# Side-chain swaps in a minibinder against a HIT family protein

Target, a HIT family protein: MEDCLFCKIIKGEIPSYKIWEDENFFAFLDINPINPGHTILVPRKHLDYIFDLEEPLYSEIFRTVKKLSKPLKRAIGAERIALAIEGFVVPHIHIHLIPVNKVNDLDPNRAKKSSPEELLTIAEKVKALIKF

Starting binder: QEEEDRRLYVFKQELDYLLSAAESRGGYSEERLRKAIRKFAEDLRSYLESNPGGDEEFLRENPDARRVLQ

Backbone model:
Amino acid sequence: MEDCLFCKIIKGEIPSYKIWEDENFFAFLDINPINPGHTILVPRKHLDYIFDLEEPLYSEIFRTVKKLSKPLKRAIGAERIALAIEGFVVPHIHIHLIPVNKVNDLDPNRAKKSSPEELLTIAEKVKALIKF
Amino acid sequence: QEEEDRRLYVFKQELDYLLSAAESRGGYSEERLRKAIRKFAEDLRSYLESNPGGDEEFLRENPDARRVLQ
């Protein structure tokens, strides 16, 4: 869809801090993270609602979440990786993977713009730990 | 109105990604960034011309967007 931000990022029309991709999925850093390493995982297929996603992509996106969580947690040194799925603004399925360390870290009001230097550093660290 | 606010918010997000890439000095080449910024400016200008109601506040709140449009 030509007006979709995430479609533009997947195609490379809008630059992103990509950390991983395969034939079905694309993962990149949110530039307004709730915490450092806040990652967005999207299917390449443009669909709006996560529960309209059919098999095998439905199972595969959650397997992909699990795969990405380990290098992400290690790169950041976080206590956990939290997940959020909402989707009201960008009408393209996306799963937030958010490094968290304490109660209420998953508050969207905590999101703030990160410096390009920090984003680039984090992206390189996560990519270096991805072995799949 | 909600759709218009959503579209302008998405434009702001696109701009944020573009400006972040321009500042990081890594990622896209300068030529690729200029092409992406030019396309963004064309799309935003076209949208604002077609939807004149909310553009003044958006451009006031986002001076980088105003600068990119010229």
């Amino acid at each position: 869809m030509e007006d979709c931000l995430f479609c533009k990022i997947i195609k490379g029309e809008i630059p992103s801090y990509k950390i991983w991709e395969d034939e079905n999925f694309f993962a990149f850093l949110d530039i307004n993270p709730i915490n450092p390493g806040h990652t967005i995982l999207v299917p390449r297929k443009h669909l709006d609602y996560i529960f309209d996603l059919e098999e095998p992509l439905y199972s595969e996106i959650f397997r992909t979440v699990k795969k990405l969580s380990k290098p992400l947690k290690r790169a950041i040194g976080a206590e956990r990786i939290a997940l959020a799925i909402e989707g009201f603004v960008v009408p393209h399925i996306h799963i937030h993977l958010i490094p968290v360390n304490k109660v209420n870290d998953l508050d969207p009001n905590r999101a703030k713009k990160s410096s390009p230097e920090e984003l680039l550093t984090i992206a390189e660290k996560v990519k270096a730990l991805i072995k799949f | 109105q909600e759709e218009e606010d959503r579209r302008l918010y998405v434009f702001k997000q696109e701009l944020d990604y573009l400006l972040s890439a321009a500042e990081s000095r890594g990622g896209y080449s300068e030529e690729r960034l200029r092409k992406a910024i030019r396309k963004f400016a064309e799309d935003l200008r076209s949208y604002l011309e077609s939807n004149p109601g909310g553009d003044e506040e958006f451009l006031r709140e986002n001076p980088d967007a105003r600068r990119v449009l010229q």

Nothing was measured experimentally; all structures and binding effects are computational predictions.

## 1. R7D, E14H, L18I

In binder helix 1, R7 grazed target D3, E14 met target L5 and salt-bridged K8, and L18 lay against target I14 and P15. Bearing these swaps, the binder was predicted to bind about as strongly, and the starting design remained the baseline. H14 moved to target I14, I18 kept only P15, and D7 made no lasting contact. Binder V10 reached target L5, perhaps offsetting the losses.

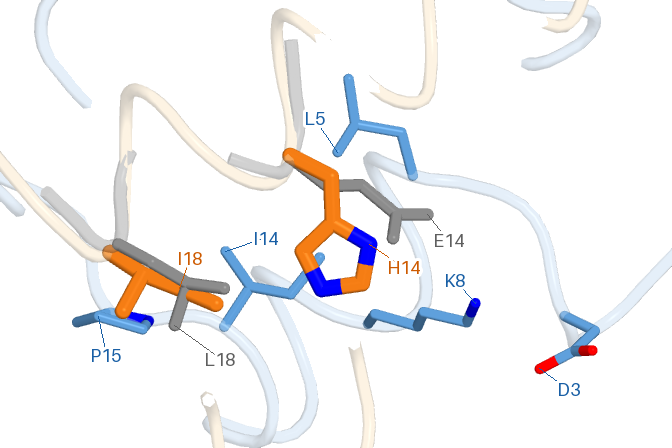
E14H and L18I near target L5, K8, I14 and P15, with old side chains gray, new ones orange and target residues blue. Here and below, any dashes link polar atoms that lie close in one sampled model; only those that persist from model to model count as bonds in the text.

## 2. Y9K, Y28F, L33F, A36V

Helix 1 residue Y9 touched target V89, while loop residue Y28 hydrogen-bonded to the target G12 backbone and contacted I14 and P15. In helix 2, L33 and A36 brushed target P15 and E13. The model indicated a weaker interface. F28 kept only target P15, and binder Q13 lost its hydrogen bond to target N32. K9 still met target V89, where a charge may be unwelcome.

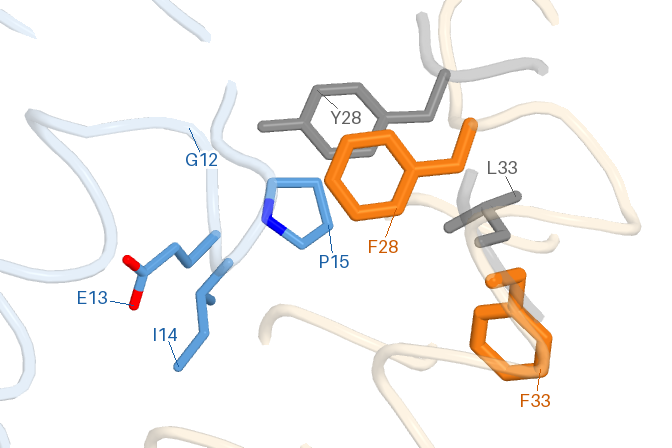
Y28F and L33F near target G12, E13, I14 and P15.

## 3. Y17V, A21M, S24F, Y28G

In helix 1, Y17 sat among target L5, I9, I14, S16, F28 and I31, A21 met target P15, and S24 met target Y17 and P116. Loop residue Y28 covered target G12, I14 and P15. Predicted binding suffered greatly, and no reliable complex emerged. Removing two rings while enlarging two small residues probably spoiled the fit.

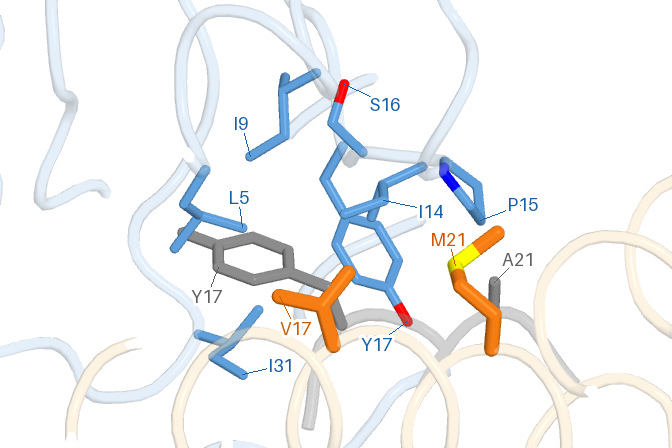
Y17V and A21M near target I9, I14, P15 and I31.

## 4. R6K, Y9F, Q13L

Early in helix 1, R6 and Y9 contacted target V89, R6 also bonding to its backbone, and Q13 hydrogen-bonded to target N32. Swapping in these residues gave a stronger predicted binder, which became the baseline. K6 bonded to the target F88 backbone, F9 kept V89, and L13 reached L5. Binder D16 took over the bond to target N32. Matching nonpolar side chains to a nonpolar patch plausibly helped, although no swap was isolated.

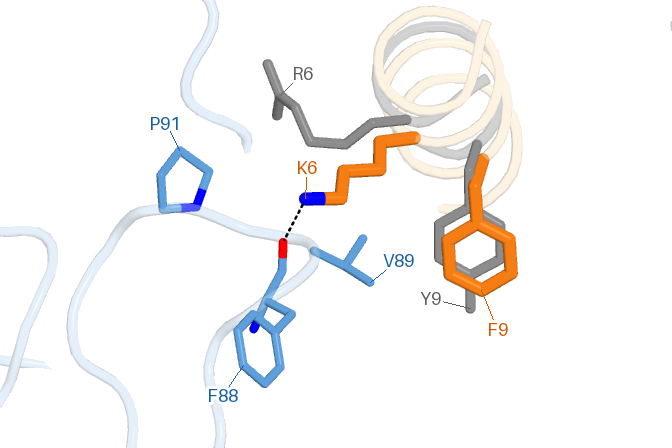
R6K and Y9F near target F88, V89 and P91.

## 5. S29A

Loop residue S29 had no persistent target contact. Bearing S29A, the binder was predicted to bind less strongly. A29 also stayed clear, but binder L18 lost target I14, and Y28 lost a hydrogen bond to the target E13 backbone. The serine may have helped shape the loop.

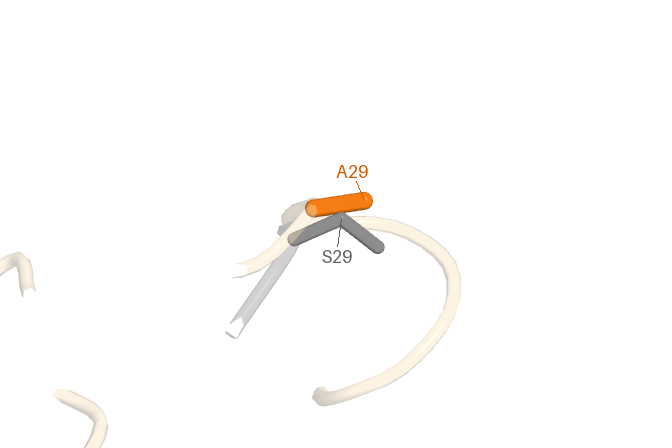
S29A, with no target residue close enough to draw.

## 6. D16N, L18F, S20D, Y28F

In helix 1, D16 engaged target I31, N32 and K113, L18 touched I14 and P15, and S20 hydrogen-bonded to target Y17. Loop residue Y28 bonded to the target G12 and E13 backbone. The modelled interface weakened drastically, leaving no trustworthy placement. Burying a charge at position 20 or crowding position 18 could have been responsible.

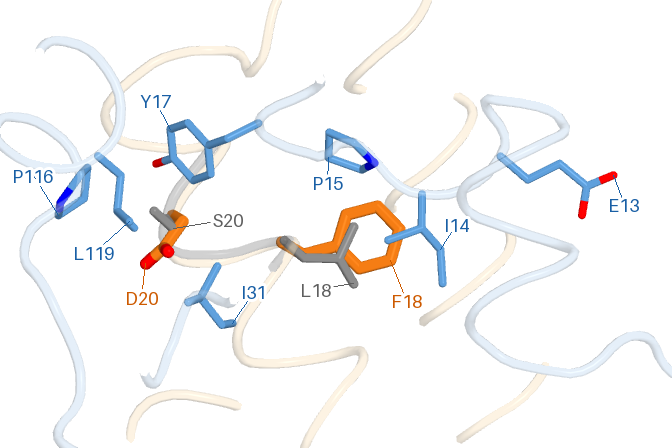
S20D and L18F near target I14, P15, Y17 and I31.

## 7. S20A, E23D, R32S

In helix 1, S20 hydrogen-bonded to target Y17 through both side chain and backbone, and E23 touched target P116. In helix 2, R32 bonded to the target G12 backbone. Predicted binding fell sharply. D23 kept its contact, but A20 lost the side-chain bond and S32 lost the target altogether. Three hydrogen bonds elsewhere also vanished, suggesting a general loosening.

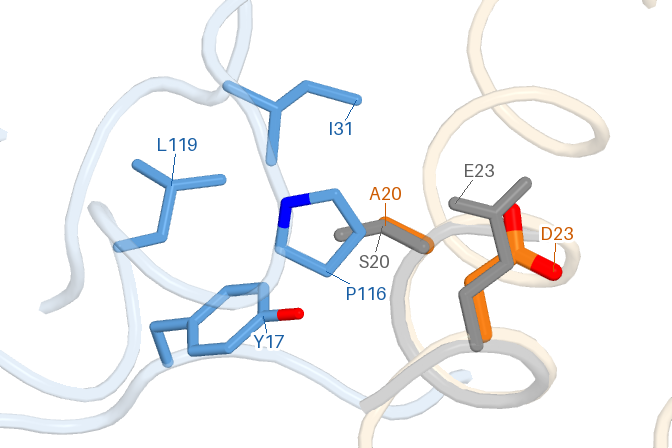
S20A and E23D near target Y17, I31 and P116.

## 8. Y28F

Loop residue Y28 rested on target P15 and bonded to the G12 and E13 backbone. Swapping in phenylalanine alone produced a stronger predicted binder and a new baseline. The ring now spanned target P15, S16 and Y17. Without its hydroxyl it was apparently free to pack more broadly, outweighing polar contacts lost here and at binder K6 and D16. The setbacks in mutants 2 and 6 therefore probably involved the accompanying swaps.

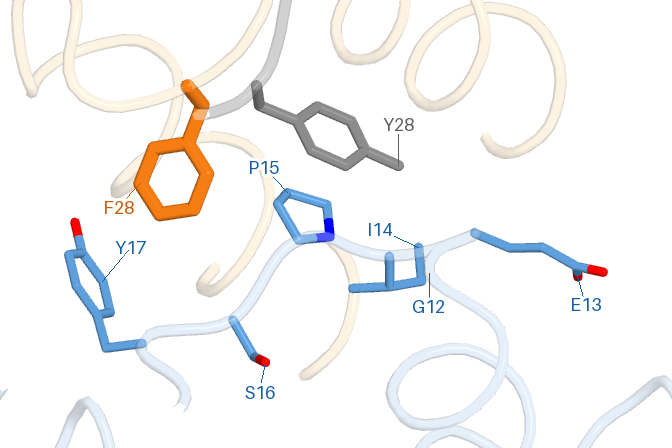
Y28F near target G12, E13, P15, S16 and Y17.

## 9. R7N, F9L, A21F, S24Y

In helix 1, R7 salt-bridged target D3, F9 touched V89, A21 touched P15, and S24 skimmed target Y17, P116 and L120. Bearing these swaps, the binder was predicted to bind far less strongly. N7 lost the salt bridge. F21 and Y24 added contacts, but binder S20 no longer packed against target Y17, suggesting that the rings wedged the helix away.

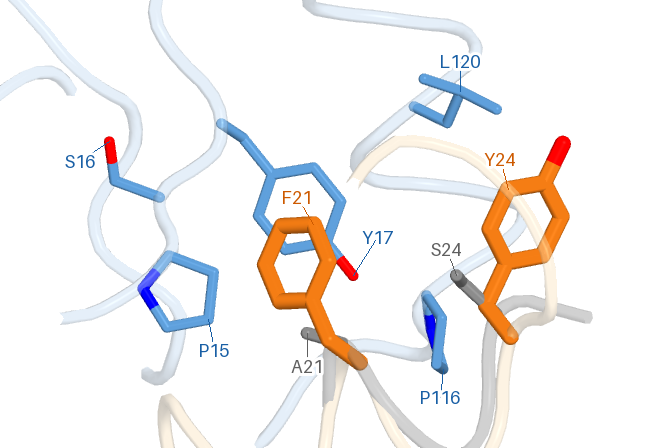
S24Y and A21F near target P15, Y17, P116 and L120.

## 10. D16E, Y17Q, S24A, N51H

In helix 1, D16 grazed target I31 and N32, Y17 filled the I9, I14, S16, F28 and I31 pocket, and S24 skimmed target Y17, P116 and L120. Loop residue N51 had no steady contact. The model left the interface about as strong, and the baseline stood. E16 bonded to target N32, and A24 packed against L120. Q17 retained target I9, I14 and I31 and bonded to the P15 backbone, perhaps compensating for the missing ring.

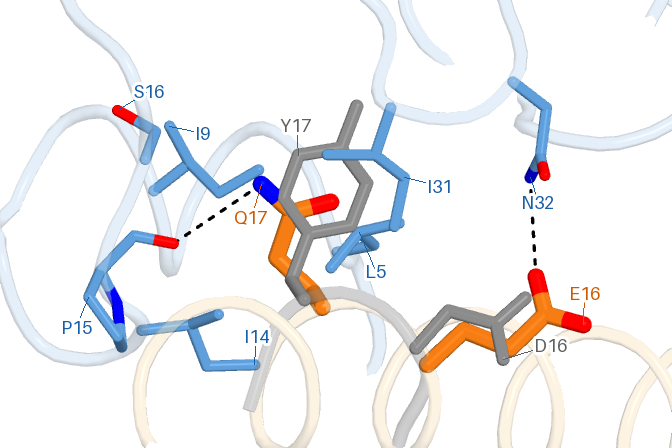
Y17Q and D16E near target I9, I14, P15, I31 and N32.

## 11. V10I, D16E, S24A, D43E

In helix 1, V10 only brushed target D3, L5 and V89, D16 brushed I31 and N32, and S24 brushed target Y17, P116 and L120. Helix 2 residue D43 salt-bridged target K8. Predicted binding improved, and this mutant became the baseline. I10 packed against target V89, E16 bonded to N32, A24 met L120, and E43 kept the bridge. Binder K39 also paired with target E13. Slightly longer or less polar side chains seemed to firm up marginal contacts.

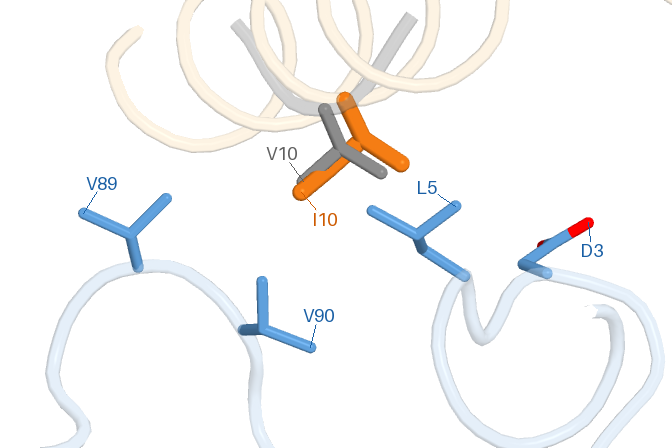
V10I near target D3, L5, V89 and V90.

## 12. L13K, E16S, L18M, K39R

In helix 1, L13 touched target L5, E16 bonded to N32, and L18 covered I14 and P15. Helix 2 residue K39 paired with target E13. Swapping in these residues left a weaker predicted binder. K13, M18 and R39 kept their partners, but S16 lost target N32, and binder I10 lost V89. Serine was probably too short, and lysine may have suited the nonpolar patch poorly.

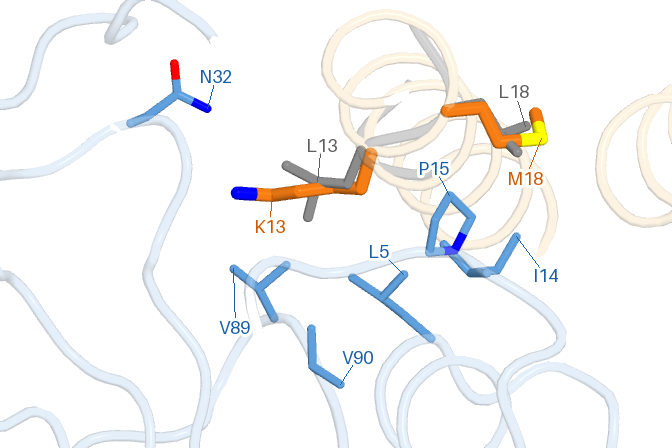
L18M and L13K near target L5, I14, P15 and V89.

## 13. L13Q, E16N, A24S, L33M

Helix 1 residues L13, E16 and A24 engaged target L5, N32 and L120, respectively, and helix 2 residue L33 grazed P15. Bearing these swaps, the binder was predicted to bind much less strongly. It shifted position: Q13 moved to target V89, S24 moved to P116, N16 lost contact, and binder R7 left target D3. Losing several footholds together likely outweighed the closer packing of M33 on target P15.

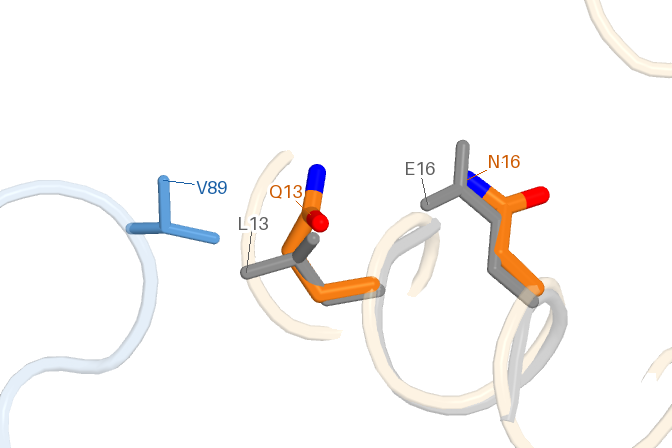
L13Q and E16N near target V89, with the old binder laid onto the new pose.

## 14. Y17W, A21N, L33V

In helix 1, Y17 occupied the pocket around target I9, I14 and I31, and A21 touched P15, which helix 2 residue L33 grazed. The model indicated a weaker interface. W17 gained target L5 and D30 but lost I14, and N21 bonded to the P15 backbone. Binder L18 lost target P15, so the extra bulk may have displaced neighboring contacts.

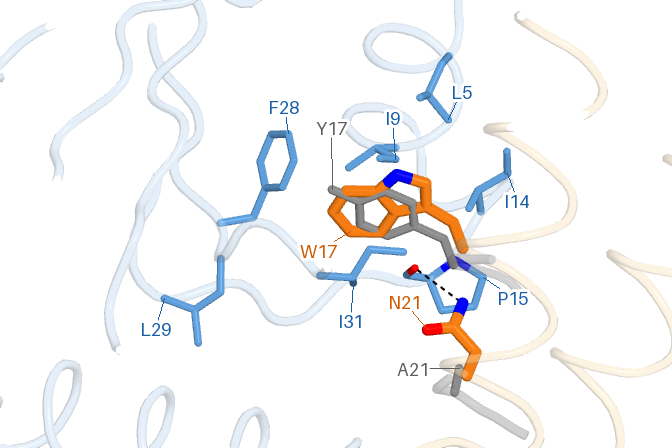
Y17W and A21N near target L5, I9, I14, P15 and I31.

## 15. R7H, Y17W, F28W, R32L

Helix 1 residues R7 and Y17 held target D3 and the pocket, loop residue F28 spanned target P15 to Y17, and helix 2 residue R32 bonded to the G12 backbone. Predicted binding suffered heavily. W28 kept the same partners, but H7 lost the salt bridge, and L32 traded its bond for contact with target P15. W17 again lost target I14 while binder L18 lost P15, consistent with an oversized ring.

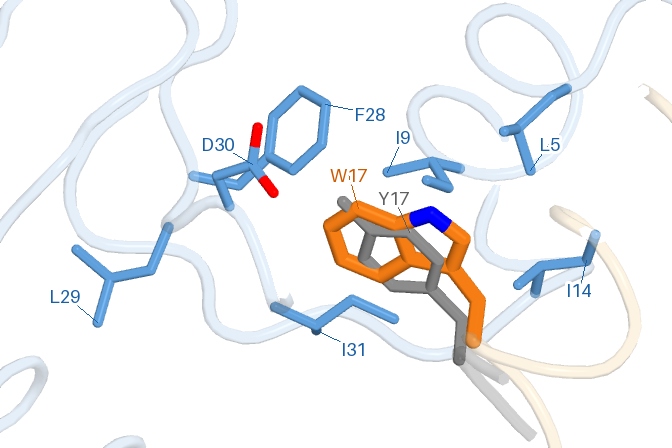
Y17W near target L5, I9, I14, F28, D30 and I31.

## 16. E14D, Y17D, L18F

In helix 1, E14 met target L5 and K8, Y17 filled the pocket, and L18 covered I14 and P15. Swapping in these residues gave a far weaker predicted binder with no dependable pose. A short, charged aspartate in the largely nonpolar pocket was a likely cause, although L18F had also accompanied the collapse of mutant 6.

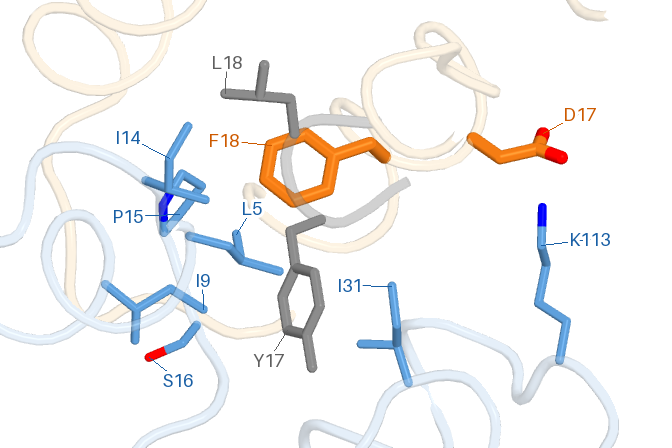
Y17D and L18F near target I9, I14, P15 and I31, with the mutant laid onto the earlier design's pose.

## 17. E23D, A24S, G27E, L33M

In helix 1, E23 grazed target P116 and A24 packed against L120. Loop residue G27 and helix 2 residue L33 skimmed target L120 and P15, respectively. Bearing these swaps, the binder was predicted to bind less strongly. M33 reached target P15, but D23 and E27 made no lasting contact, and S24 touched only lightly. Added polarity near target L120 probably loosened this edge.

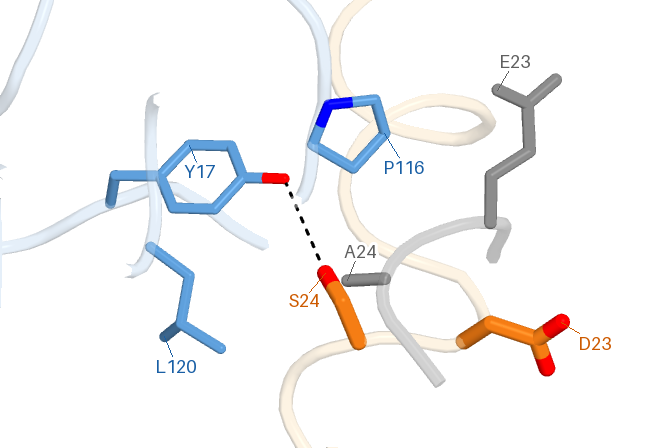
A24S and E23D near target Y17, P116 and L120.

## 18. Y17Q, R32E, G54V

Helix 1 residue Y17 filled the pocket, helix 2 residue R32 bonded to the target G12 backbone, and loop residue G54 had no steady contact. The modelled interface stayed about as strong, so the baseline was kept. Q17 again held target I9, I14 and I31. E32 lost the bond, suggesting that it was dispensable here, though the contacts did not explain why the losses cost so little.

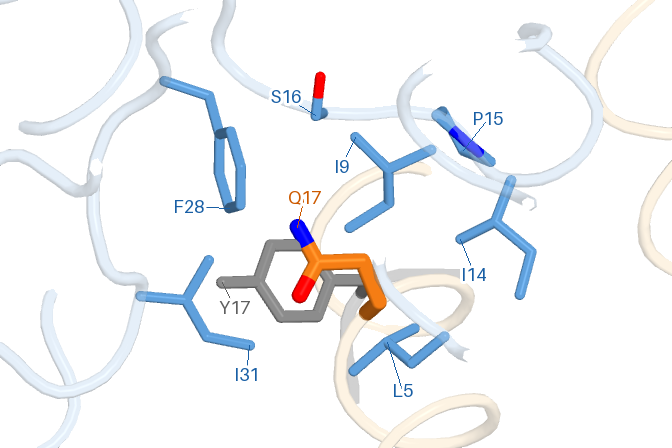
Y17Q near target I9, I14, S16, F28 and I31.

## 19. L13F, E14K, Y17F, A24I

In helix 1, L13 touched target L5, E14 salt-bridged K8, Y17 filled the pocket, and A24 met L120. Predicted binding dropped steeply. The binder shifted: F13 spread onto target V89 and V90, F17 lost target S16 and F28, and I24 moved to target P15, S16 and Y17. K14 lost the salt bridge, so repulsion from target K8 and added bulk were plausible causes.

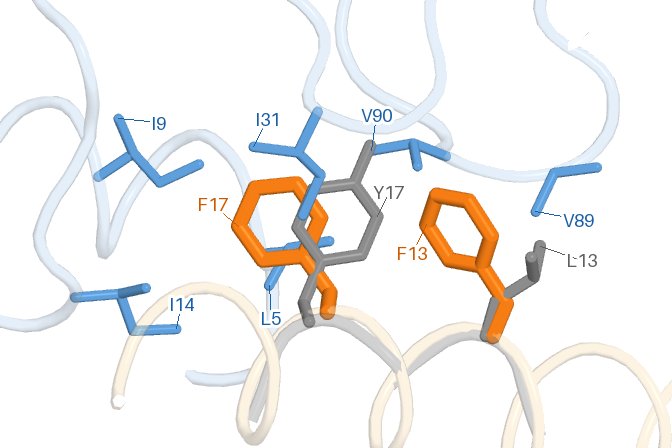
Y17F and L13F near target L5, I9, I31 and V89, with the old binder laid onto the new pose.

## Final design and target preferences

Mutant 11 was best overall, with a confidently modelled interface and far stronger predicted binding than the start. It carried R6K, Y9F, V10I, Q13L, D16E, S24A, Y28F and D43E.

Final binder: QEEEDKRLFIFKLELEYLLSAAEARGGFSEERLRKAIRKFAEELRSYLESNPGGDEEFLRENPDARRVLQ

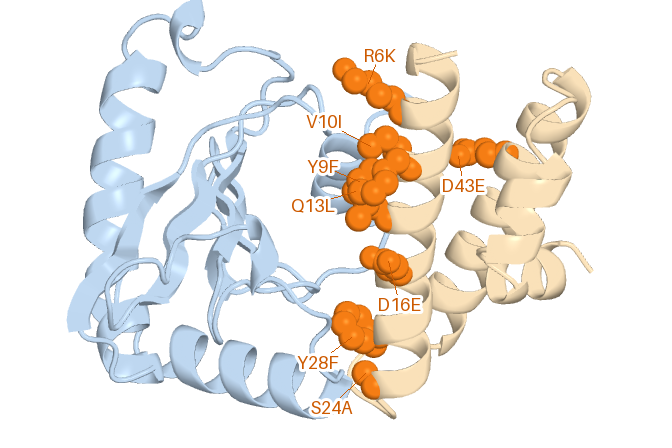
The final complex, with the target pale blue, the binder pale orange and side chains that differ from the start as orange spheres.

The predictions favored a largely nonpolar face on helix 1: F9 and I10 against target V89, L13 against L5, and L18 against I14 and P15. Binder Y17 filled the pocket around target I9, I14, F28 and I31, where glutamine was tolerated but valine, aspartate, tryptophan and phenylalanine appeared only in weaker combinations. Small residues suited positions 20, 21 and 24, with serine bonding to target Y17 and alanines meeting P15 and L120. In the loop, phenylalanine at 28 was the only individually demonstrated predicted gain, and serine at 29 was worth keeping.

Around this core, the favored designs paired binder R7 with target D3, E14 and E43 with K8, K39 with E13, and E16 with N32. The predictions argued against bulk at 21 and 24, acidic residues at 17 and 20, shortening E16, and placing a positive charge at 14, although these lessons all came from combined swaps.